Researcher: The target is a TfoX N-terminal domain-containing protein from Rhodobacterales.

Target sequence: MATDPGFLEFAHDLFAPLGPITTKRLFGGTGLYVGDAMFAAIINDIIYMKADGALIDAYQGEGSEPFSYGSKTGTRVIPGLTSLPEAALDDPEEALTWARKSLICAEETAARKRAKAR

Starting minibinder: MSPREEAIRIMRELLESGEVPVRNSGFATWLALKEIARRHPELTPAQMEAIGKAAERAGRTYRADVYRRLQ

Backbone model:
Amino acid sequence: MATDPGFLEFAHDLFAPLGPITTKRLFGGTGLYVGDAMFAAIINDIIYMKADGALIDAYQGEGSEPFSYGSKTGTRVIPGLTSLPEAALDDPEEALTWARKSLICAEETAARKRAKAR
Amino acid sequence: MSPREEAIRIMRELLESGEVPVRNSGFATWLALKEIARRHPELTPAQMEAIGKAAERAGRTYRADVYRRLQ
């Protein structure tokens, strides 16, 4: 199991006001979904938020860093999956404000995937 | 010791022991509040909310102090 169950429960509680959250095991972590939209992922007990465009810059301005990992071919950086600011971990209302923005991005991504799969 | 002081102590011990990383002080607070609720089932939701806000403030202060010492 890659994700600590207590930390997963914490994250679920933090984001519960978004709506019904489901989880799926990912490579190296756990994805958090509302419907088919993955708005966040937990990897190594760090909460990463889905983001694109200007939202990436907004997160970066608050100290967020993109998920990265090492592979045989070098370090890979995933800009669209960026850490929840540390300040938000101590402020549930702030965390939820960020999560609503990330959910919009995730919903747009899910819609694009559905359109391509049809 | 009041439940408020107890919550803060539990949260601080989790961070000081390294069991919870300082960047995740909110998780340490959440764990402390779950333990307080278990120990003190008589507390009302309003009392728990007040305890939670106090513990959240203490956790933020502790994290800030740790970061200050690194620099």

Modeller: All structures and outcomes here are computed predictions, not laboratory measurements.

Researcher: What does the binder mutation E56->L do? This helix 3 glutamate only grazes the target's D90 and P92.

Modeller: Predicted binding is improved, so this design becomes the parent sequence, the basis for further mutations and comparisons. Leucine rests against D90. Removing a negative charge beside that aspartate probably helps.

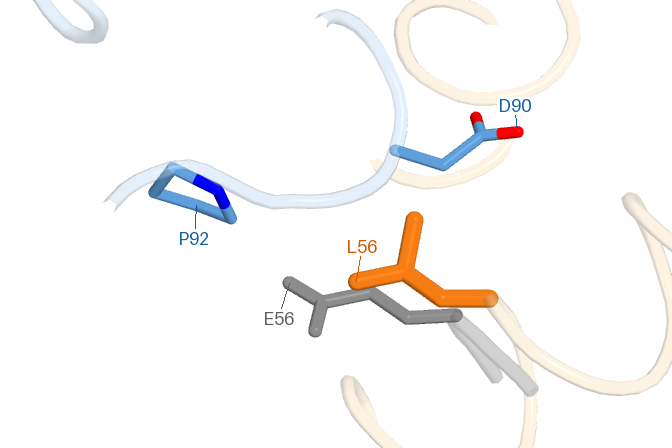
E56->L near target D90 and P92, with the old side chain gray, the new one orange and target residues blue. In every panel, a dashed line is a polar contact in that particular model; the text follows the consensus of the predictions, so the two can differ.

Researcher: And F27->M, in helix 2? The phenylalanine lies against the target's G6, F7 and F10.

Modeller: Predicted affinity is much lower, and the binder has no reliable placement. A flexible methionine may cover this helical patch less well than a flat ring.

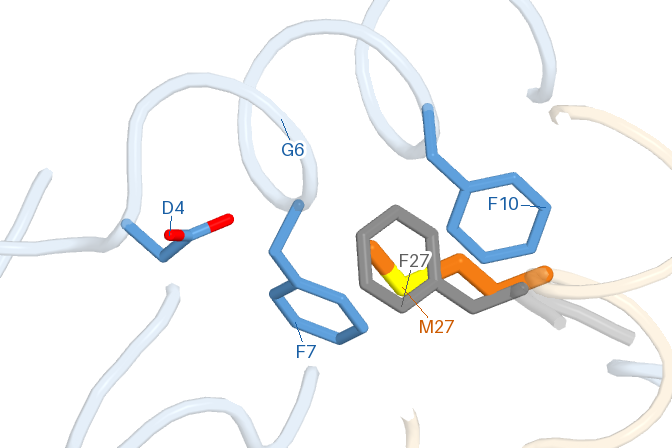
F27->M with target D4, G6, F7 and F10.

Researcher: R60, in helix 3, leans on the target's D90. What about R60->K?

Modeller: Predicted binding is essentially unchanged, so the parent sequence stays. Lysine also leans on D90, and another long, positive side chain seems an adequate substitute.

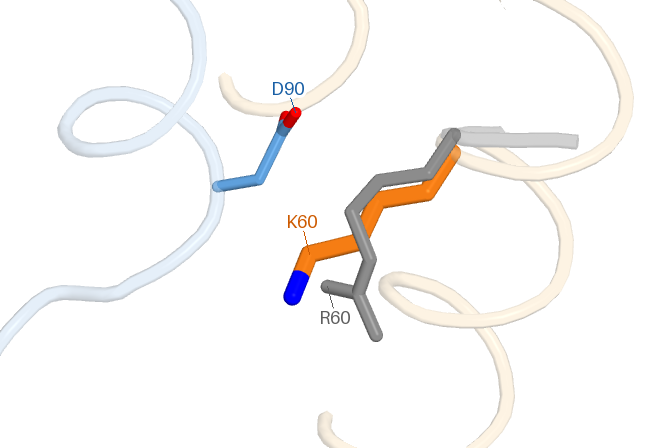
R60->K beside target D90.

Researcher: How about S25->A/Y67->W? The serine hydrogen-bonds to target D90, while the tyrosine sits against target E86 and hydrogen-bonds to it.

Modeller: Predicted binding is sharply reduced, with no dependable model of the complex. Both mutations remove a hydroxyl that served an acidic partner, but their effects cannot be separated.

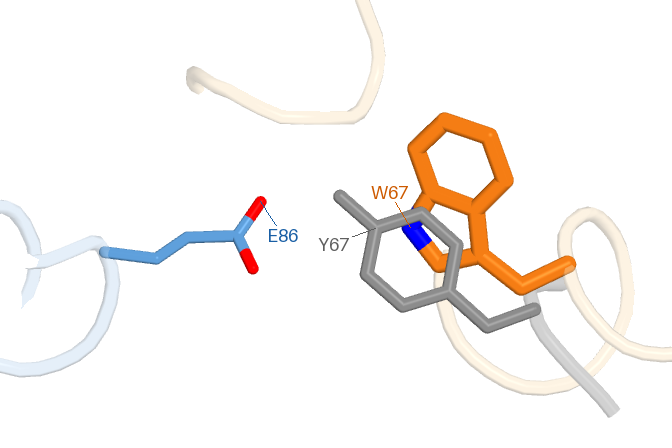
Y67->W beside target E86.

Researcher: What does R23->T do? This loop arginine lies along the target's E86.

Modeller: It gives much lower predicted affinity. Threonine still touches E86, but the binder's neighbouring N24 loses its hydrogen bond to the backbone of target D45. Arginine's reach and charge may help position the loop.

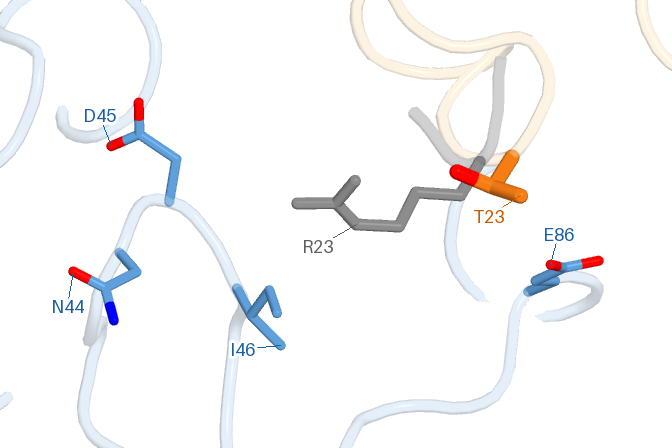
R23->T with target N44, D45, I46 and E86.

Researcher: And R63->V, in helix 3? The arginine rests on target E86 and forms salt bridges with it and D90.

Modeller: Predicted binding is greatly reduced. Valine makes no lasting contact, and the binder's Y67 no longer nestles against E86. A short, nonpolar side chain presumably leaves these acids without an important partner.

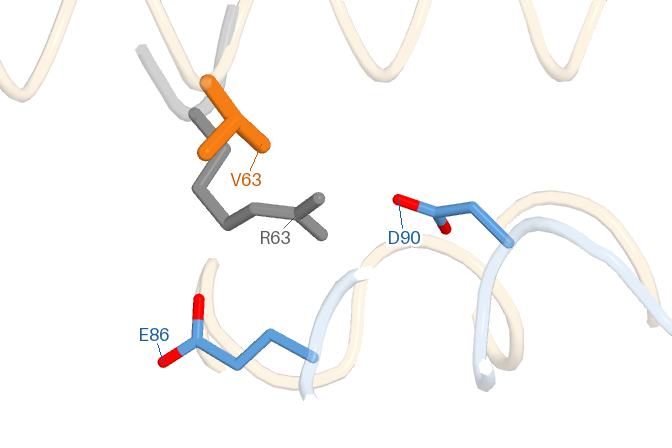
R63->V with target E86 and D90.

Researcher: What happens with F27->H, replacing the ring that covers target G6, F7 and F10?

Modeller: Predicted affinity is far lower, and the binding arrangement becomes uncertain. Histidine is aromatic, but perhaps too small and polar for this patch.

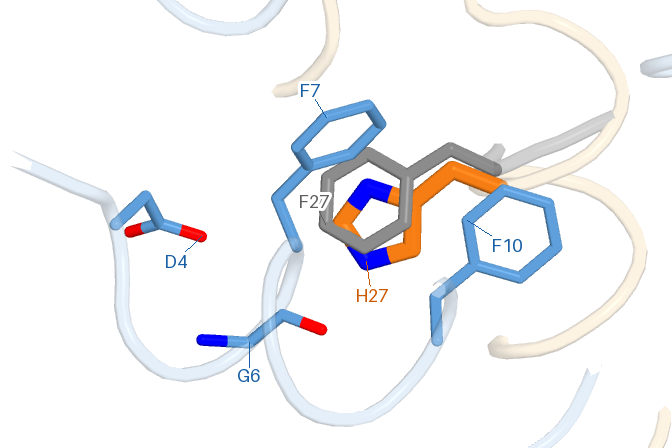
F27->H with target D4, G6, F7 and F10.

Researcher: V66, in helix 3, has no consistent contact with the target. What about V66->R?

Modeller: That leaves predicted binding about unchanged, and the mutation is not kept. Arginine finds no regular partner either, so the added charge appears to offer little here.

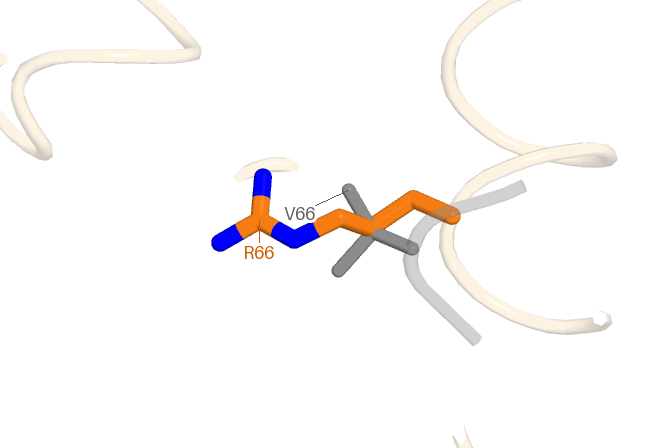
V66->R, with no target residue near enough to draw.

Researcher: How does K34->F fare? This helix 2 lysine forms a salt bridge with target E9.

Modeller: Predicted binding is strongly reduced, and no trustworthy complex emerges. A bulky hydrophobic ring may suit this polar spot poorly; the result does not show that the salt bridge itself is needed.

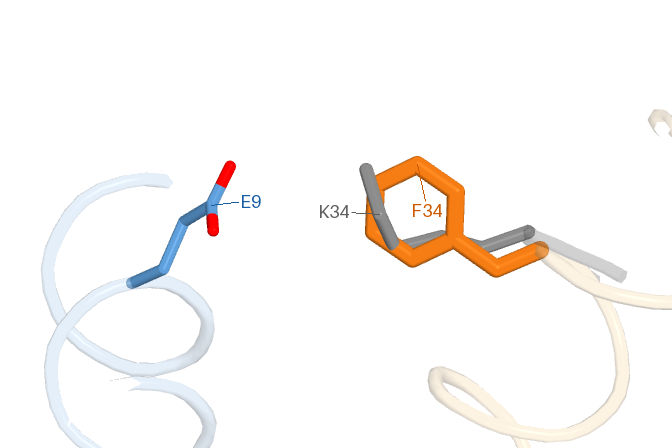
K34->F beside target E9.

Researcher: Consider R23->L/G26->K. The arginine contacts target E86, and the glycine's backbone hydrogen-bonds to target D90.

Modeller: Predicted affinity is much lower, with the binder's position unresolved. Losing R23 was already costly, and lysine might crowd the space that glycine leaves open, but neither can be singled out.

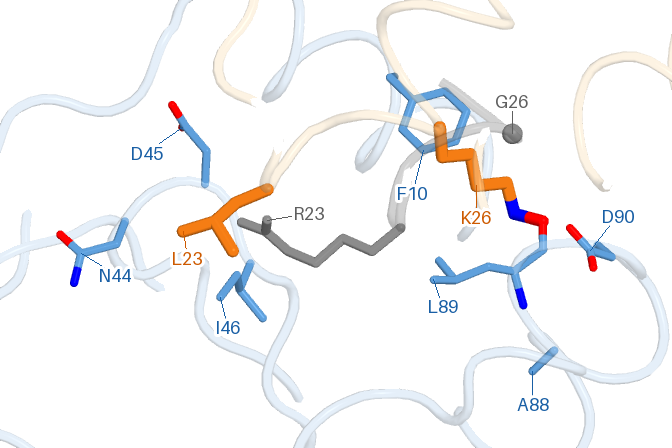
R23->L/G26->K with target F10, N44, D45, I46, A88, L89 and D90.

Researcher: What about R63->Q, replacing the arginine that bridges target E86 and D90?

Modeller: Predicted binding is reduced, though less severely than with valine. Glutamine hydrogen-bonds to E86, but the salt bridges go, as does the bond from binder S25 to D90. A neutral polar group seems only a partial replacement for the charge.

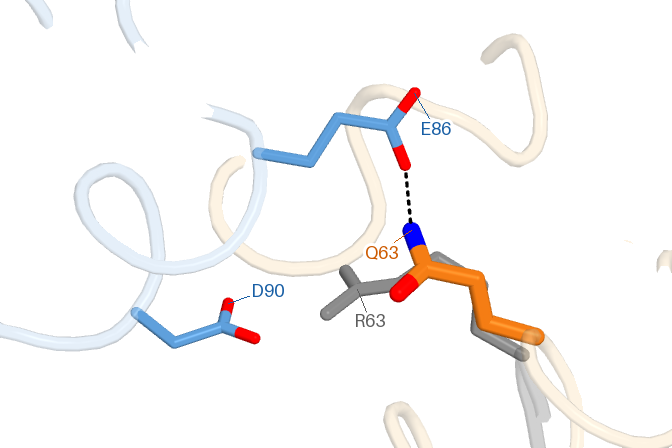
R63->Q with target E86 and D90.

Researcher: And S25->Y/F27->L? The serine bonds to target D90, and the phenylalanine covers target G6, F7 and F10.

Modeller: This design has far lower predicted affinity and no convincing placement. Tyrosine could be too bulky at 25, or leucine a poor substitute for the ring at 27, or both.

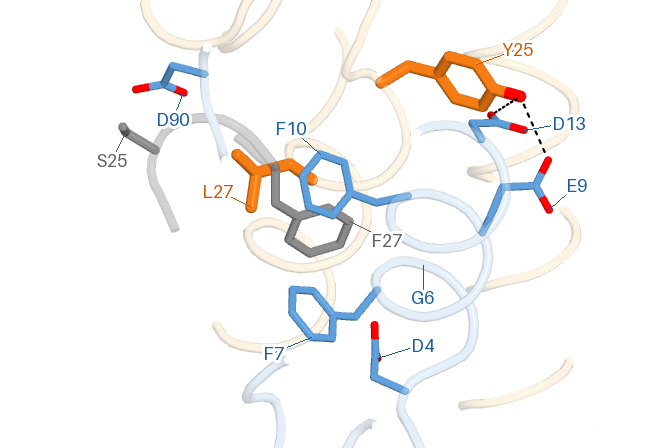
S25->Y/F27->L with target D4, G6, F7, E9, F10, D13 and D90.

Researcher: L56 now rests against target D90. What does L56->G do?

Modeller: Predicted binding is improved, making this the parent sequence. Glycine only brushes D90, so leucine's packing appears dispensable. Both replacements remove the original negative charge, but the contacts do not explain why glycine, usually unfavourable in a helix, does better.

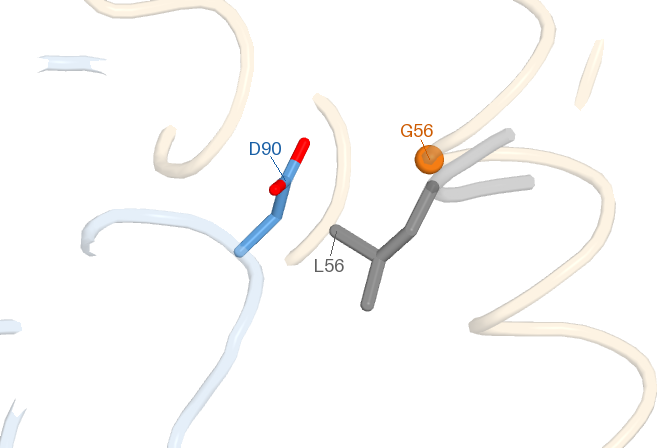
L56->G beside target D90.

Researcher: How about E19->R/F27->Y? The loop glutamate has no persistent target contact, while the phenylalanine sits on target G6, F7 and F10.

Modeller: Predicted affinity is higher, and both mutations enter the parent sequence. Tyrosine preserves the packing and adds hydrogen bonds to target D4 and the backbone of F7. R19 has no stable partner, though its charge could suit this acidic target. The new bonds are a plausible explanation, but neither mutation is tested alone.

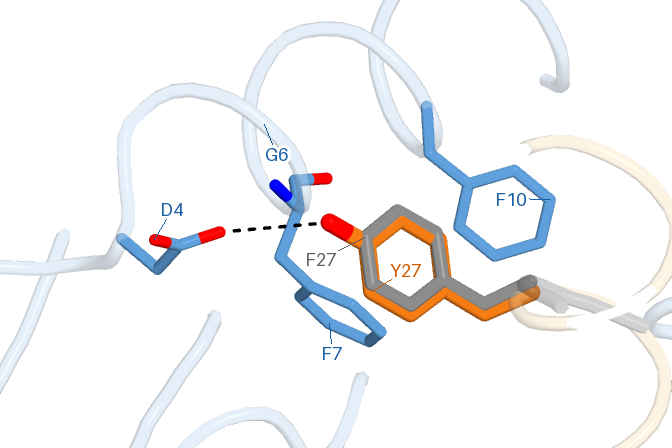
F27->Y with target D4, G6, F7 and F10.

Researcher: In this parent sequence, R60 forms a salt bridge with target D90. What about R60->Y?

Modeller: Predicted binding is greatly reduced. Tyrosine lies against target A87 and D90, binder G26 gains a backbone hydrogen bond to D90, and binder W30 settles against target D13. However, binder R23 loses its packing on target E86, and binder E49 approaches the like-charged target E93. Since lysine was tolerated, positive charge probably matters at 60.

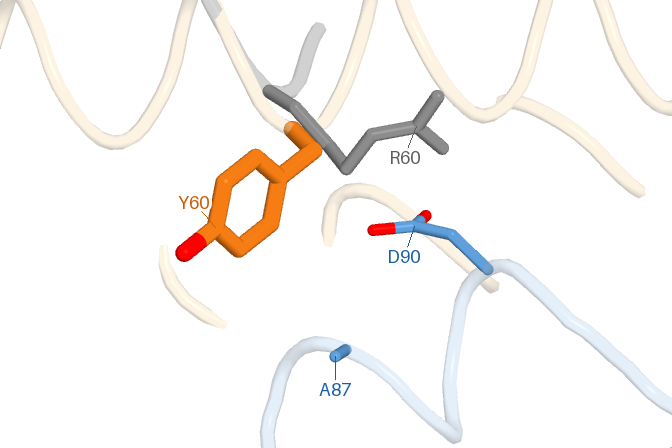
R60->Y with target A87 and D90.

Researcher: And N24->E? This loop asparagine touches target F7 and hydrogen-bonds to the backbone of target D45.

Modeller: The result is much lower predicted affinity. Glutamate only skims target F7, D45 and L89, and binder Y27 loses its bond to target D4. Binder G26 and R63 gain a backbone hydrogen bond and a salt bridge, respectively, with target D90, apparently without compensating. Glutamate lacks asparagine's hydrogen-bond donor and may be repelled by nearby acids.

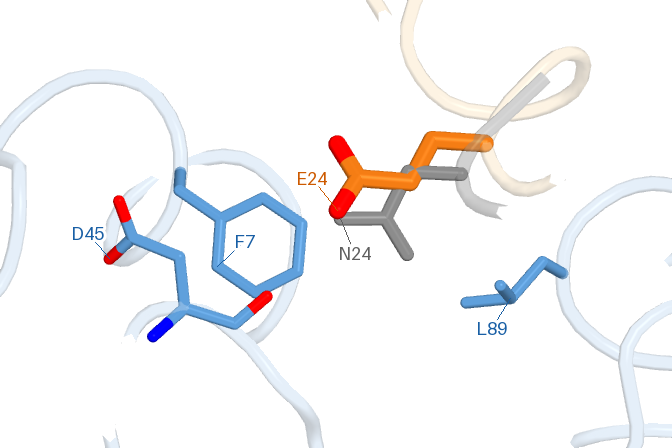
N24->E with target F7, D45 and L89.

Researcher: What does K34->N do, given the lysine's salt bridge with target E9?

Modeller: Predicted binding is roughly unchanged, and the parent sequence keeps lysine. Asparagine has no sustained target contact, so the bridge looks dispensable. That suggests phenylalanine's problem was its bulk or hydrophobicity.

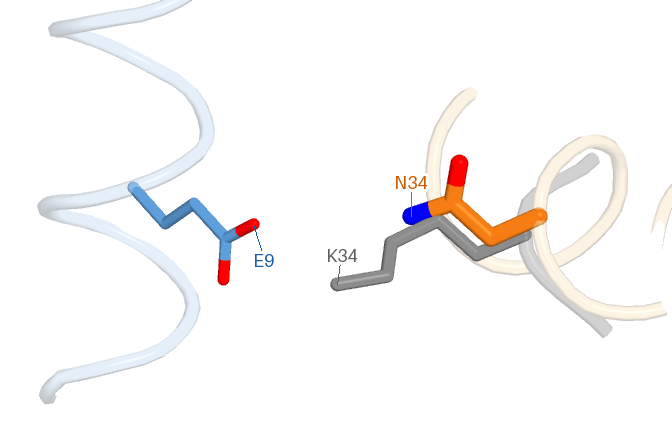
K34->N beside target E9.

Researcher: And Y27->W? The tyrosine covers target G6, F7 and F10 and hydrogen-bonds to D4 and the F7 backbone.

Modeller: Predicted affinity is far lower. Tryptophan presses against all these residues but makes neither hydrogen bond. Binder W30 gains packing on target D13, while binder R23 loses it on target E86. The larger ring may shift the binder out of its preferred fit.

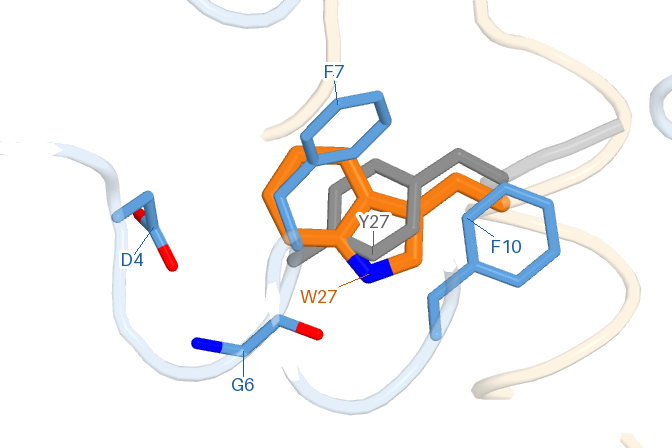
Y27->W with target D4, G6, F7 and F10.

Researcher: What about W30->K/K34->Y? This helix 2 tryptophan rests on target E9 and F10 and hydrogen-bonds to D13; the lysine pairs with E9.

Modeller: Predicted binding is heavily reduced, with no credible docked structure. Losing tryptophan's broad surface could be responsible, but a ring at 34 was also harmful earlier, so the cause is unresolved.

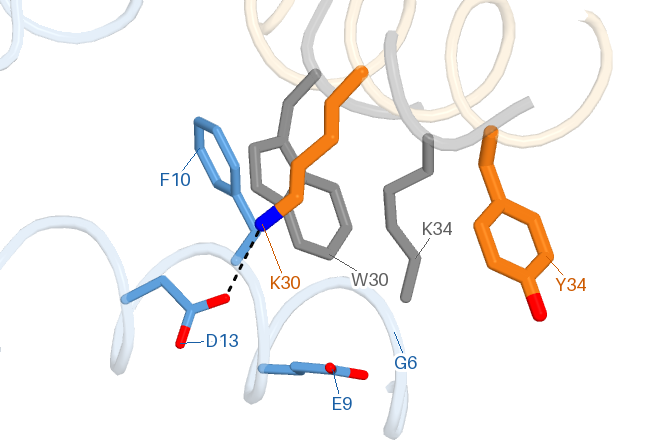
W30->K/K34->Y with target G6, E9, F10 and D13.

Researcher: Which design is best overall?

Modeller: The one carrying E19->R/F27->Y/E56->G relative to the start. Its predicted binding is greatly improved, and its interface is modelled with confidence.

Final sequence: MSPREEAIRIMRELLESGRVPVRNSGYATWLALKEIARRHPELTPAQMEAIGKAAGRAGRTYRADVYRRLQ

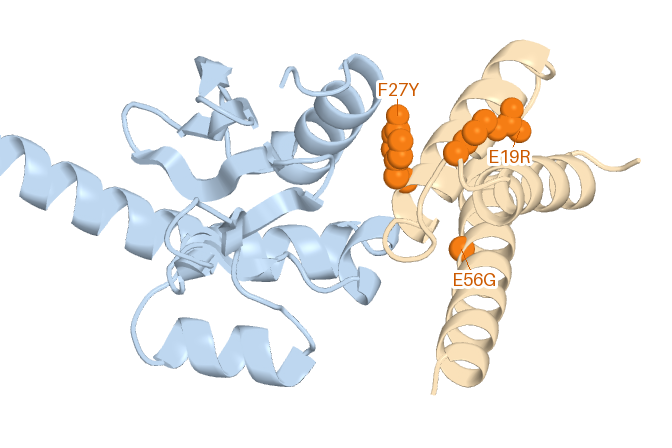
The final complex, with the target pale blue, the binder pale orange and side chains that differ from the start as orange spheres.

Researcher: What does this target want from a binder?

Modeller: The predictions favor aromatic cover for the target's G6, F7 and F10, alongside positive or hydrogen-bonding partners for its acids. Binder position 27 suits phenylalanine or tyrosine, the latter also reaching target D4; methionine, histidine and tryptophan fare poorly. Binder W30 extends the cover to target E9 and D13, though its contribution is not isolated.

In the binder's loop, the predictions favor R23 against target I46 and E86, and N24 bonding to the target's D45 backbone. In helix 3, they favor arginine or lysine at 60 for target D90, and arginine at 63 for target E86, which binder Y67 also engages. Binder position 56 does best with glycine, while 34 accepts lysine or asparagine.

They argue against acids at binder positions 24 and 56, a bulky ring at 34, and giving up the positive charges at 23, 60 or 63.